# Editing a nanobody against a Pseudomonas DUF5625 protein

The target was a DUF5625 family protein from the Pseudomonas syringae group, possibly just one domain of it. The site was a patch of β-strands and adjoining loops, with hydrophobic side chains among charged ones.

Target sequence: MINLTIEDDDSYAVQLDYPYVEGDSSGRKKIWVAAGGDVQKASGHWEATGAPFDIETIVLDAQSGVEIHHSSVAHPKLTSWGSGALRAEVSRLRLKEGNYKVLVRRIGSAGDLVGVKVNVSVVKAYHGK

Starting nanobody (VHH, 118 residues): QVQLVESGGGLVQAGGSLRLSCAASRSVSNIEIMGWYRQAPGKQRELVADIDSDGKTFYADSVKGRFTIARDNAKNTAYLQMNSLKPEDTAVYYCNAVIYTRSFGLLWGQGTQVTVSS

The predicted pose of the binder on its target:
Amino acid sequence: MINLTIEDDDSYAVQLDYPYVEGDSSGRKKIWVAAGGDVQKASGHWEATGAPFDIETIVLDAQSGVEIHHSSVAHPKLTSWGSGALRAEVSRLRLKEGNYKVLVRRIGSAGDLVGVKVNVSVVKAYHGK
Amino acid sequence: QVQLVESGGGLVQAGGSLRLSCAASRSVSNIEIMGWYRQAPGKQRELVADIDSDGKTFYADSVKGRFTIARDNAKNTAYLQMNSLKPEDTAVYYCNAVIYTRSFGLLWGQGTQVTVSS
Repeated sequence: MINLTIEDDDSYAVQLDYPYVEGDSSGRKKIWVAAGGDVQKASGHWEATGAPFDIETIVLDAQSGVEIHHSSVAHPKLTSWGSGALRAEVSRLRLKEGNYKVLVRRIGSAGDLVGVKVNVSVVKAYHGK
Repeated sequence: QVQLVESGGGLVQAGGSLRLSCAASRSVSNIEIMGWYRQAPGKQRELVADIDSDGKTFYADSVKGRFTIARDNAKNTAYLQMNSLKPEDTAVYYCNAVIYTRSFGLLWGQGTQVTVSS
């Protein structure tokens, strides 16, 4: 559970972060593969299979307890990377200034991500891509 | 199907204590958060306190040091110990829970009146 304070009305992304040691290209590659990052198919097209699990997200207004957002995504795909983390956006929503609770649940197996640290973060959507 | 059953409200003098209880009507394996919100006449509902499955607590500033939330996971029950009660604490107190079965679910109790007389 994340206690989230929003200071600016904007669009926000809820994302998974898979941290890695900068400079450890082998470790980064293992996480990339385990999260189902892009692989080239025989056709020449790149395809990402995504993580071996689904993600469900609920967002509550912290003051009133009202549900303001509820979503799920199957096999979340990597959407950004760099600065010591691979990242997968799992939900996007507009938020007004205020306080929120964000809960995220993994549905299914961690697969090859067993033992990989996974964090949840919330960033401004047009700034955080 | 699952309901939250609340108890422990009532009338009390300023400086007194009350203990609220909130129990799930049957066993639920995945209660993520339990807590209380309150609503005084003419005011918006506000968070009082909650506690997650790991025992991490949150308190509104107005109740810190006076109220204590606790959770018995075996009984699917939360308790709110309210000490040093003030007339400003007068409200309907609603138990709330976030559960996860096959998806997230949000449960509310029926509310219990707490009245603090001066």

All structures and outcomes here were predicted by computation, and none was measured in a lab. Numbering runs sequentially along each chain, without an antibody scheme.

At the start, the binder's CDR3 lay against the strands around target E56, L103 and R105. Its framework met the target's Q63–G65 loop, and its D50 formed a salt bridge with target K101. Each design was one binder edit to the current lead, initially the starting nanobody.

## Design 1: Y100F

Y100F came out far behind the current lead in the prediction. This CDR3 tyrosine had hydrogen-bonded to target E56 and rested against target R105 and I107. Phenylalanine kept the ring without the hydroxyl, but the complex could not be placed reliably, so the missing bond could not be established as the cause.

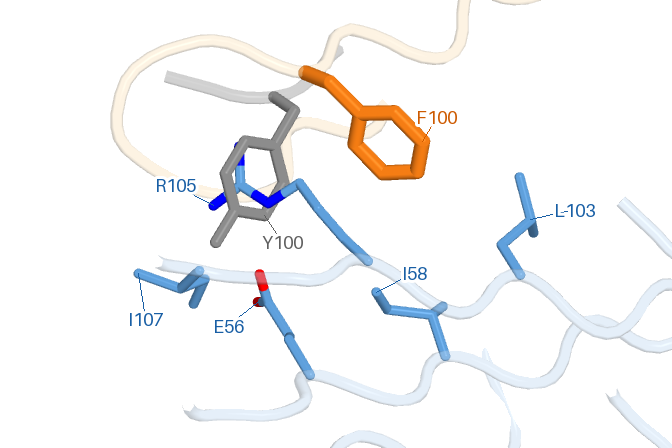
Binder Y100F near target E56, R105 and I107, with the old side chain gray, the new one orange and target residues blue. Only one of the repeated predictions is pictured each time, with dashes for its possible hydrogen bonds; the discussion ignores those that don't recur across predictions.

## Design 2: L106D

With L106D in CDR3, the prediction fell far behind. The leucine had only grazed target L60, G65 and E67, and the variant had no dependable pose. Aspartate probably suited neither the greasy L60 nor the negative E67.

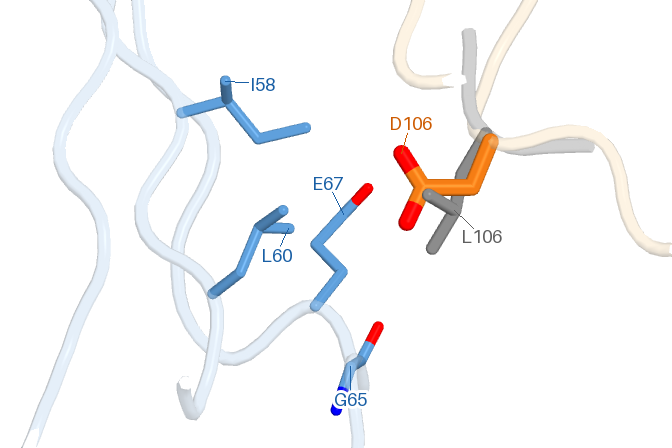
L106D laid onto the earlier design's pose, near target I58, L60, G65 and E67.

## Design 3: F104L

F104L finished well behind the current lead. The CDR3 phenylalanine had nestled among target E56, T57, I58, L103, V104 and R105, with its backbone hydrogen-bonded to E56. Leucine gave no clear binding mode, suggesting that a smaller hydrophobic group could not replace the broad, flat ring.

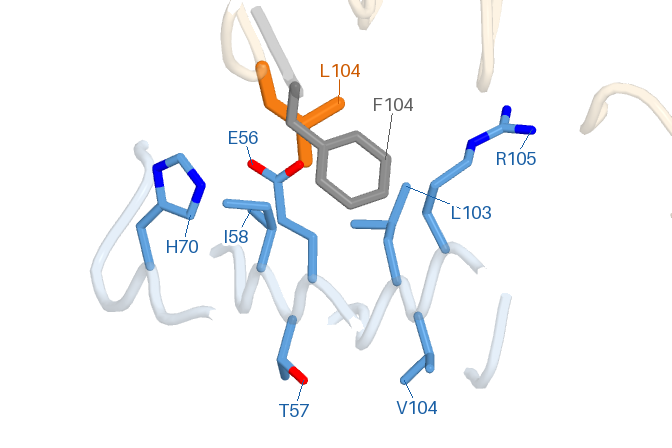
F104L among target E56, I58, L103 and R105.

## Design 4: Y100R

The prediction put Y100R a long way behind. No trustworthy pose replaced the tyrosine's contacts with target E56, R105 and I107. Arginine might in principle have paired with E56, but it also brought a long, positive side chain toward target R105, a plausible liability.

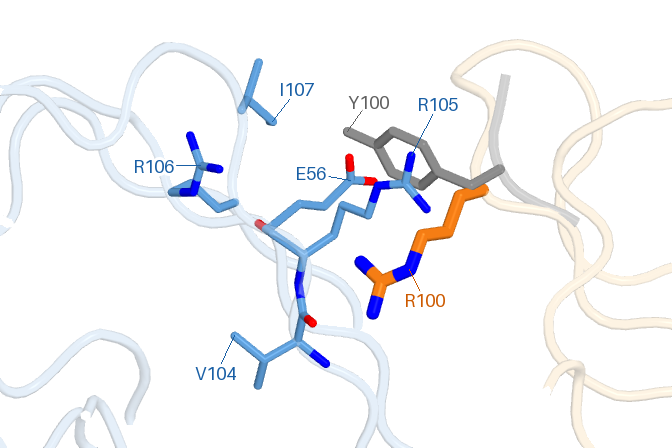
F-free close-up of Y100R laid onto the earlier design's pose, near target E56, R105 and I107.

## Design 5: F104R

F104R came out behind by a wide margin, and its position on the target was uncertain. The ring had covered target I58 and L103, so a flexible, charged replacement was probably a poor match, even with target E56 nearby.

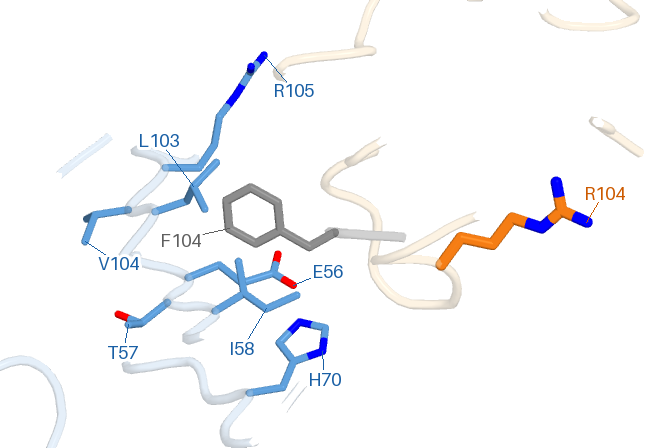
F104R laid onto the earlier design's pose, among target E56, I58, L103 and R105.

## Design 6: S103F

S103F trailed far behind in the prediction. This CDR3 serine had just brushed target E56, and phenylalanine left the docking unresolved. A bulky ring beside that carboxylate may have disturbed the seating of the binder's neighbouring F104.

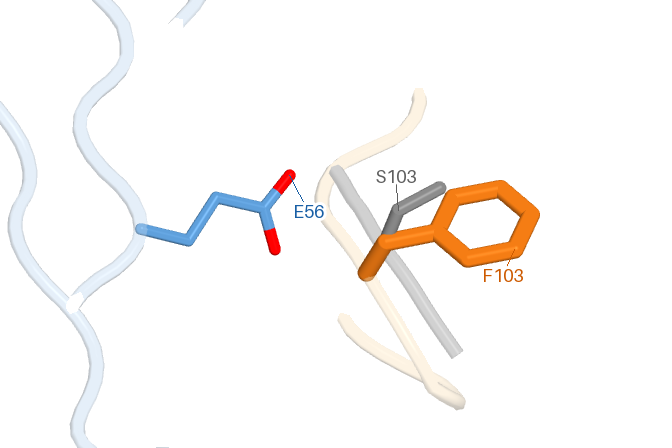
S103F beside target E56.

## Design 7: L106Y

L106Y landed far behind the current lead. The leucine's light contact with target L60, G65 and E67 gave way to a complex with no settled arrangement. Apparently a lightly touching residue did not guarantee room for a larger one.

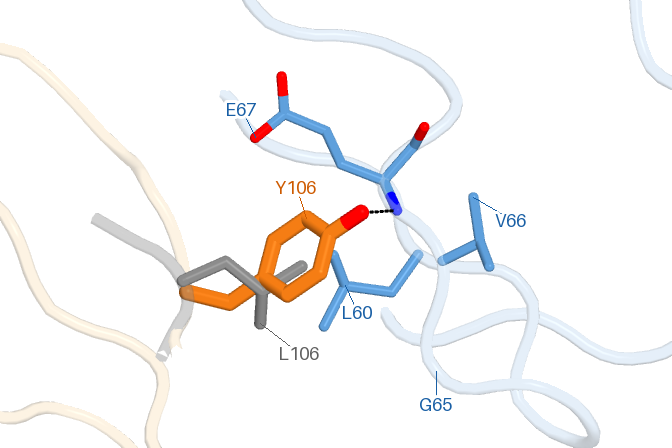
L106Y near target L60, G65 and E67.

## Design 8: F104M

For F104M, the predicted result was far behind the current lead. Methionine is hydrophobic and adaptable, yet it produced no reliable pose where the ring had lain against target I58, L103 and R105. Shape and rigidity seemed to matter here along with hydrophobicity.

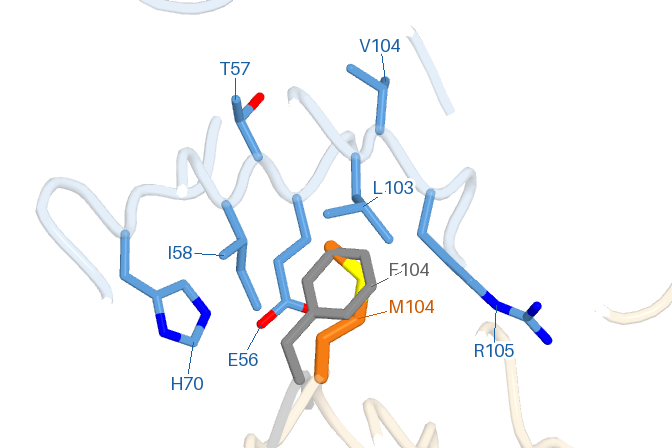
F104M among target E56, I58, L103 and R105.

## Design 9: S103Y

S103Y came out behind in the prediction. Tyrosine pressed against target E56, which serine had hardly reached. However, binder Y100 lost its hydrogen bond to E56 and binder F104 lost contact with target T57. As with phenylalanine, the added bulk probably unsettled the loop.

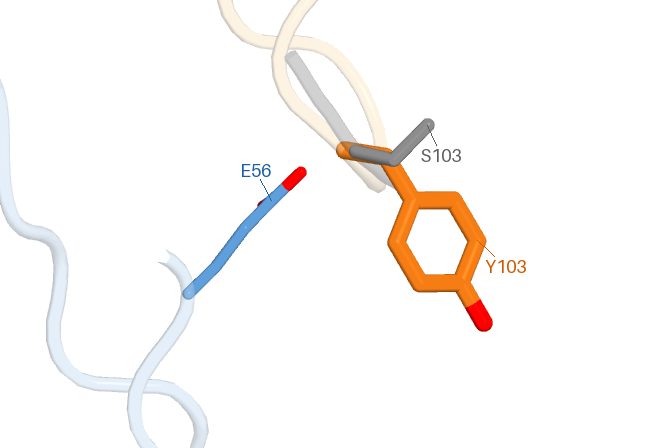
S103Y next to target E56.

## Design 10: Y100V

Y100V came out ahead in the prediction and became the current lead. Valine kept contact with target R105 but gave up E56 and I107. Elsewhere, binder R102 gained a backbone hydrogen bond to target R105, while binder E32 lost its salt bridge to that residue.

The tyrosine's hydrogen bond was therefore dispensable in this model. A short, β-branched side chain may have let CDR3 settle against R105 in a way that phenylalanine and arginine did not.

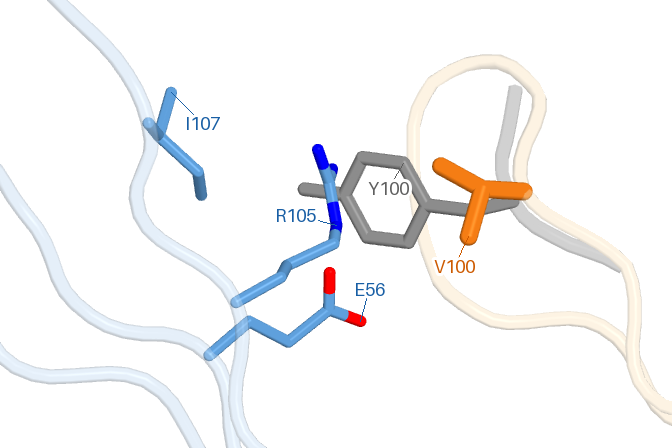
Y100V near target E56, R105 and I107.

## Design 11: G105K

G105K moved far ahead in the prediction and was carried forward with Y100V. Neither glycine nor lysine at this CDR3 position touched the target consistently. Binder I33 shifted from target L103 to K101, but the contacts did not explain so large a gain. Replacing a flexible glycine may have steadied the loop.

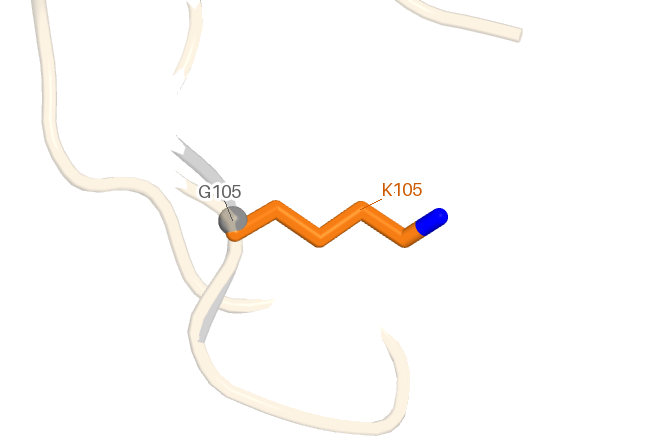
G105K, with no target residue close enough to be drawn.

## Design 12: I33L

The prediction placed I33L ahead, and it joined Y100V and G105K in the current lead. In CDR1, isoleucine had touched target M1 and K101, whereas leucine leaned on target L103. Binder E32 lost contact with L103, and binder Y37 lost a hydrogen bond to K101. Leucine's different branching perhaps made a hydrophobic fit good enough to outweigh those losses.

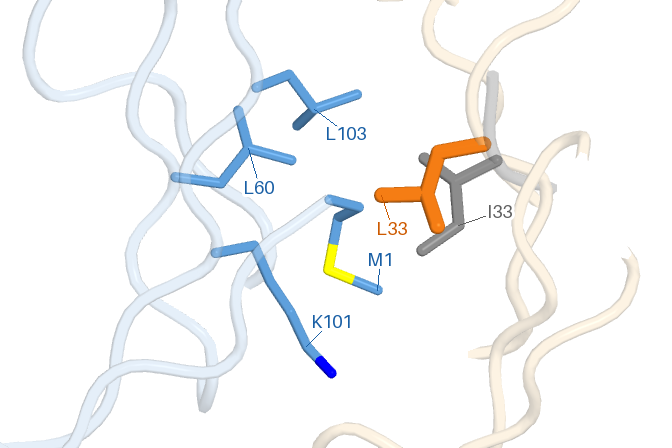
I33L near target M1, K101 and L103.

## Design 13: F104N

F104N dropped far behind the current lead. Asparagine kept contact with target I58 and hydrogen-bonded to target E67 and H70, but lost the ring's other contacts and the backbone bond to E56. Binder R102 also lost its bond to target R105.

Binder L33 and K56 reached target M1, and binder V100 reached target E56. These new contacts apparently could not make up for losing the aromatic anchor.

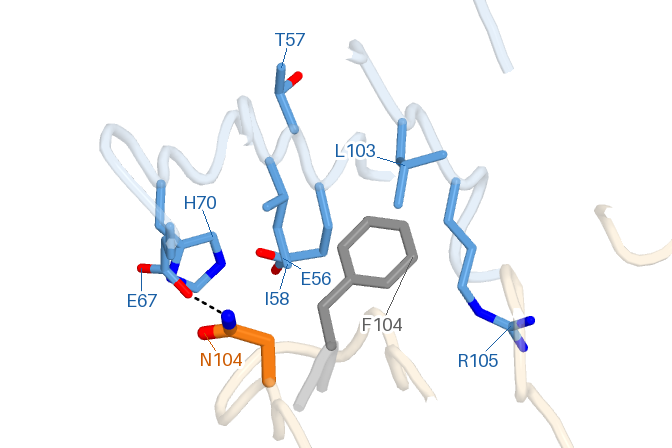
F104N among target E56, I58, E67 and H70.

## Design 14: V100R

V100R ended up behind in the prediction. Like valine, arginine lay against target R105, but it put two positive charges close together. Repulsion was a likely cost, consistent with the earlier Y100R result.

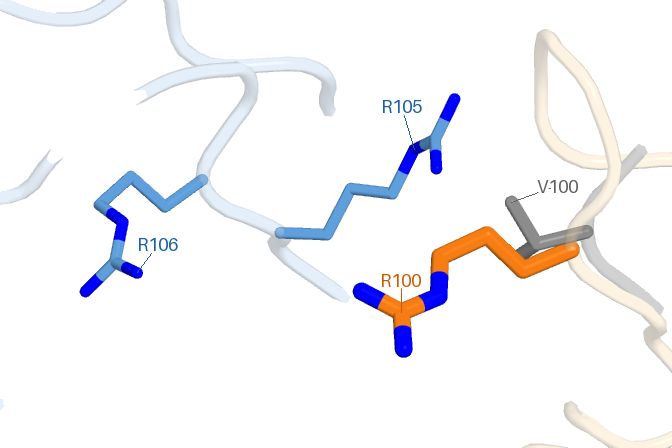
V100R beside target R105 and R106.

## Design 15: L106P

With L106P, the design came out behind the current lead. Leucine by then sat against target L60 and E67, and proline traded both for target I58. Binder E32 regained target L103, and binder Y37 hydrogen-bonded to the backbone of target A62. Even so, proline's shorter reach and constrained backbone seemed a poorer fit.

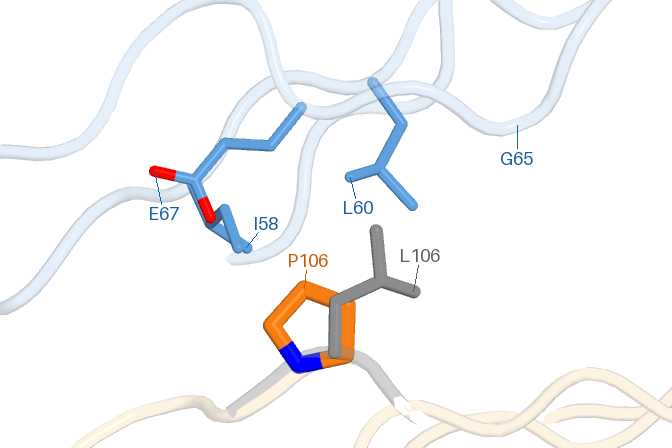
L106P near target I58, L60 and E67.

## Design 16: V98F

The prediction left V98F far behind. This CDR3 valine had rested on target L103, and phenylalanine yielded no credible docked arrangement. The ring probably crowded a spot already shared with binder L33 and F104.

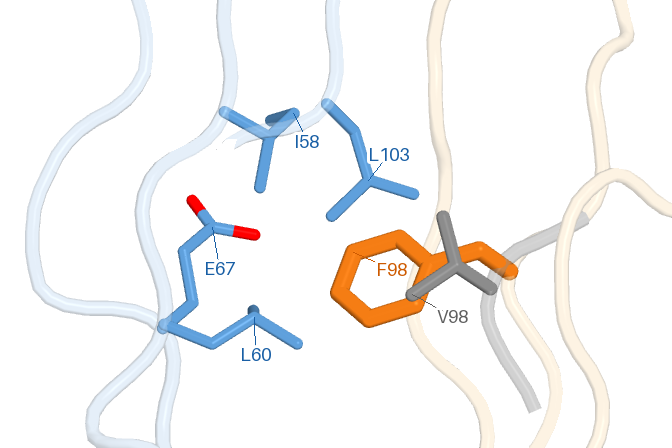
V98F near target I58, L60 and L103.

## Design 17: F104V

F104V came out well behind in the prediction, with no well-defined pose. Valine was presumably too short to span the target surface from E56 and I58 across to L103 and R105, as the ring had.

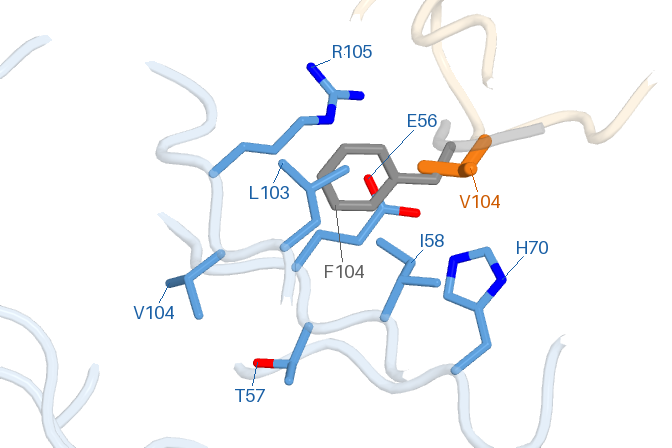
F104V among target E56, I58, L103 and R105.

## The best design and what this target wants

The best design combined I33L, Y100V and G105K. It came out far ahead of the starting nanobody in the prediction, with a confidently modelled interface.

Final sequence: QVQLVESGGGLVQAGGSLRLSCAASRSVSNIELMGWYRQAPGKQRELVADIDSDGKTFYADSVKGRFTIARDNAKNTAYLQMNSLKPEDTAVYYCNAVIVTRSFKLLWGQGTQVTVSS

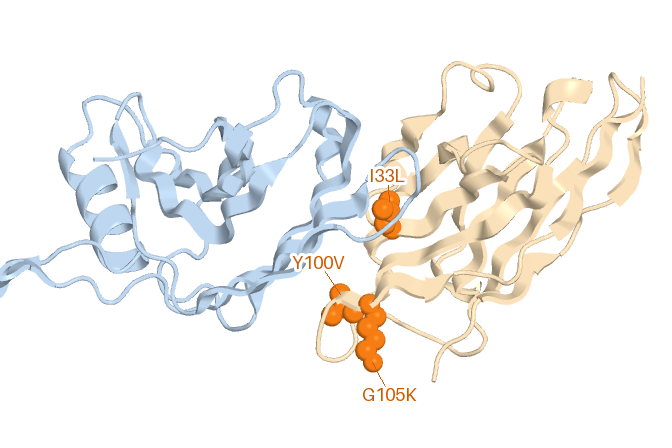
The final complex, with the target pale blue, the binder pale orange and side chains that differ from the start as orange spheres.

The predictions favored phenylalanine at binder position 104, spread over target E56–I58 and L103–R105 with a backbone hydrogen bond to E56. Every replacement tried, whether aliphatic, polar or charged, fell far behind.

Around that ring, they favored modest hydrophobic side chains on the binder: L33 and V98 against target L103, V100 against target R105, and L106 against target L60 and E67. Serine was preferred at binder 103. Lysine beat glycine at binder 105 without a steady target contact, so its charge may not have been the reason.

The rest of the modelled interface went untested. Binder Y37, Q44, R45, L47 and W108 held the target's Q63–G65 loop, D50 paired with target K101, D52 touched target M1, and R102 made a backbone hydrogen bond to target R105.

On the binder, the predictions argued against adding aromatic bulk at 98, 103 or 106, placing arginine or phenylalanine at 100, using aspartate or proline at 106, and giving up the ring at 104.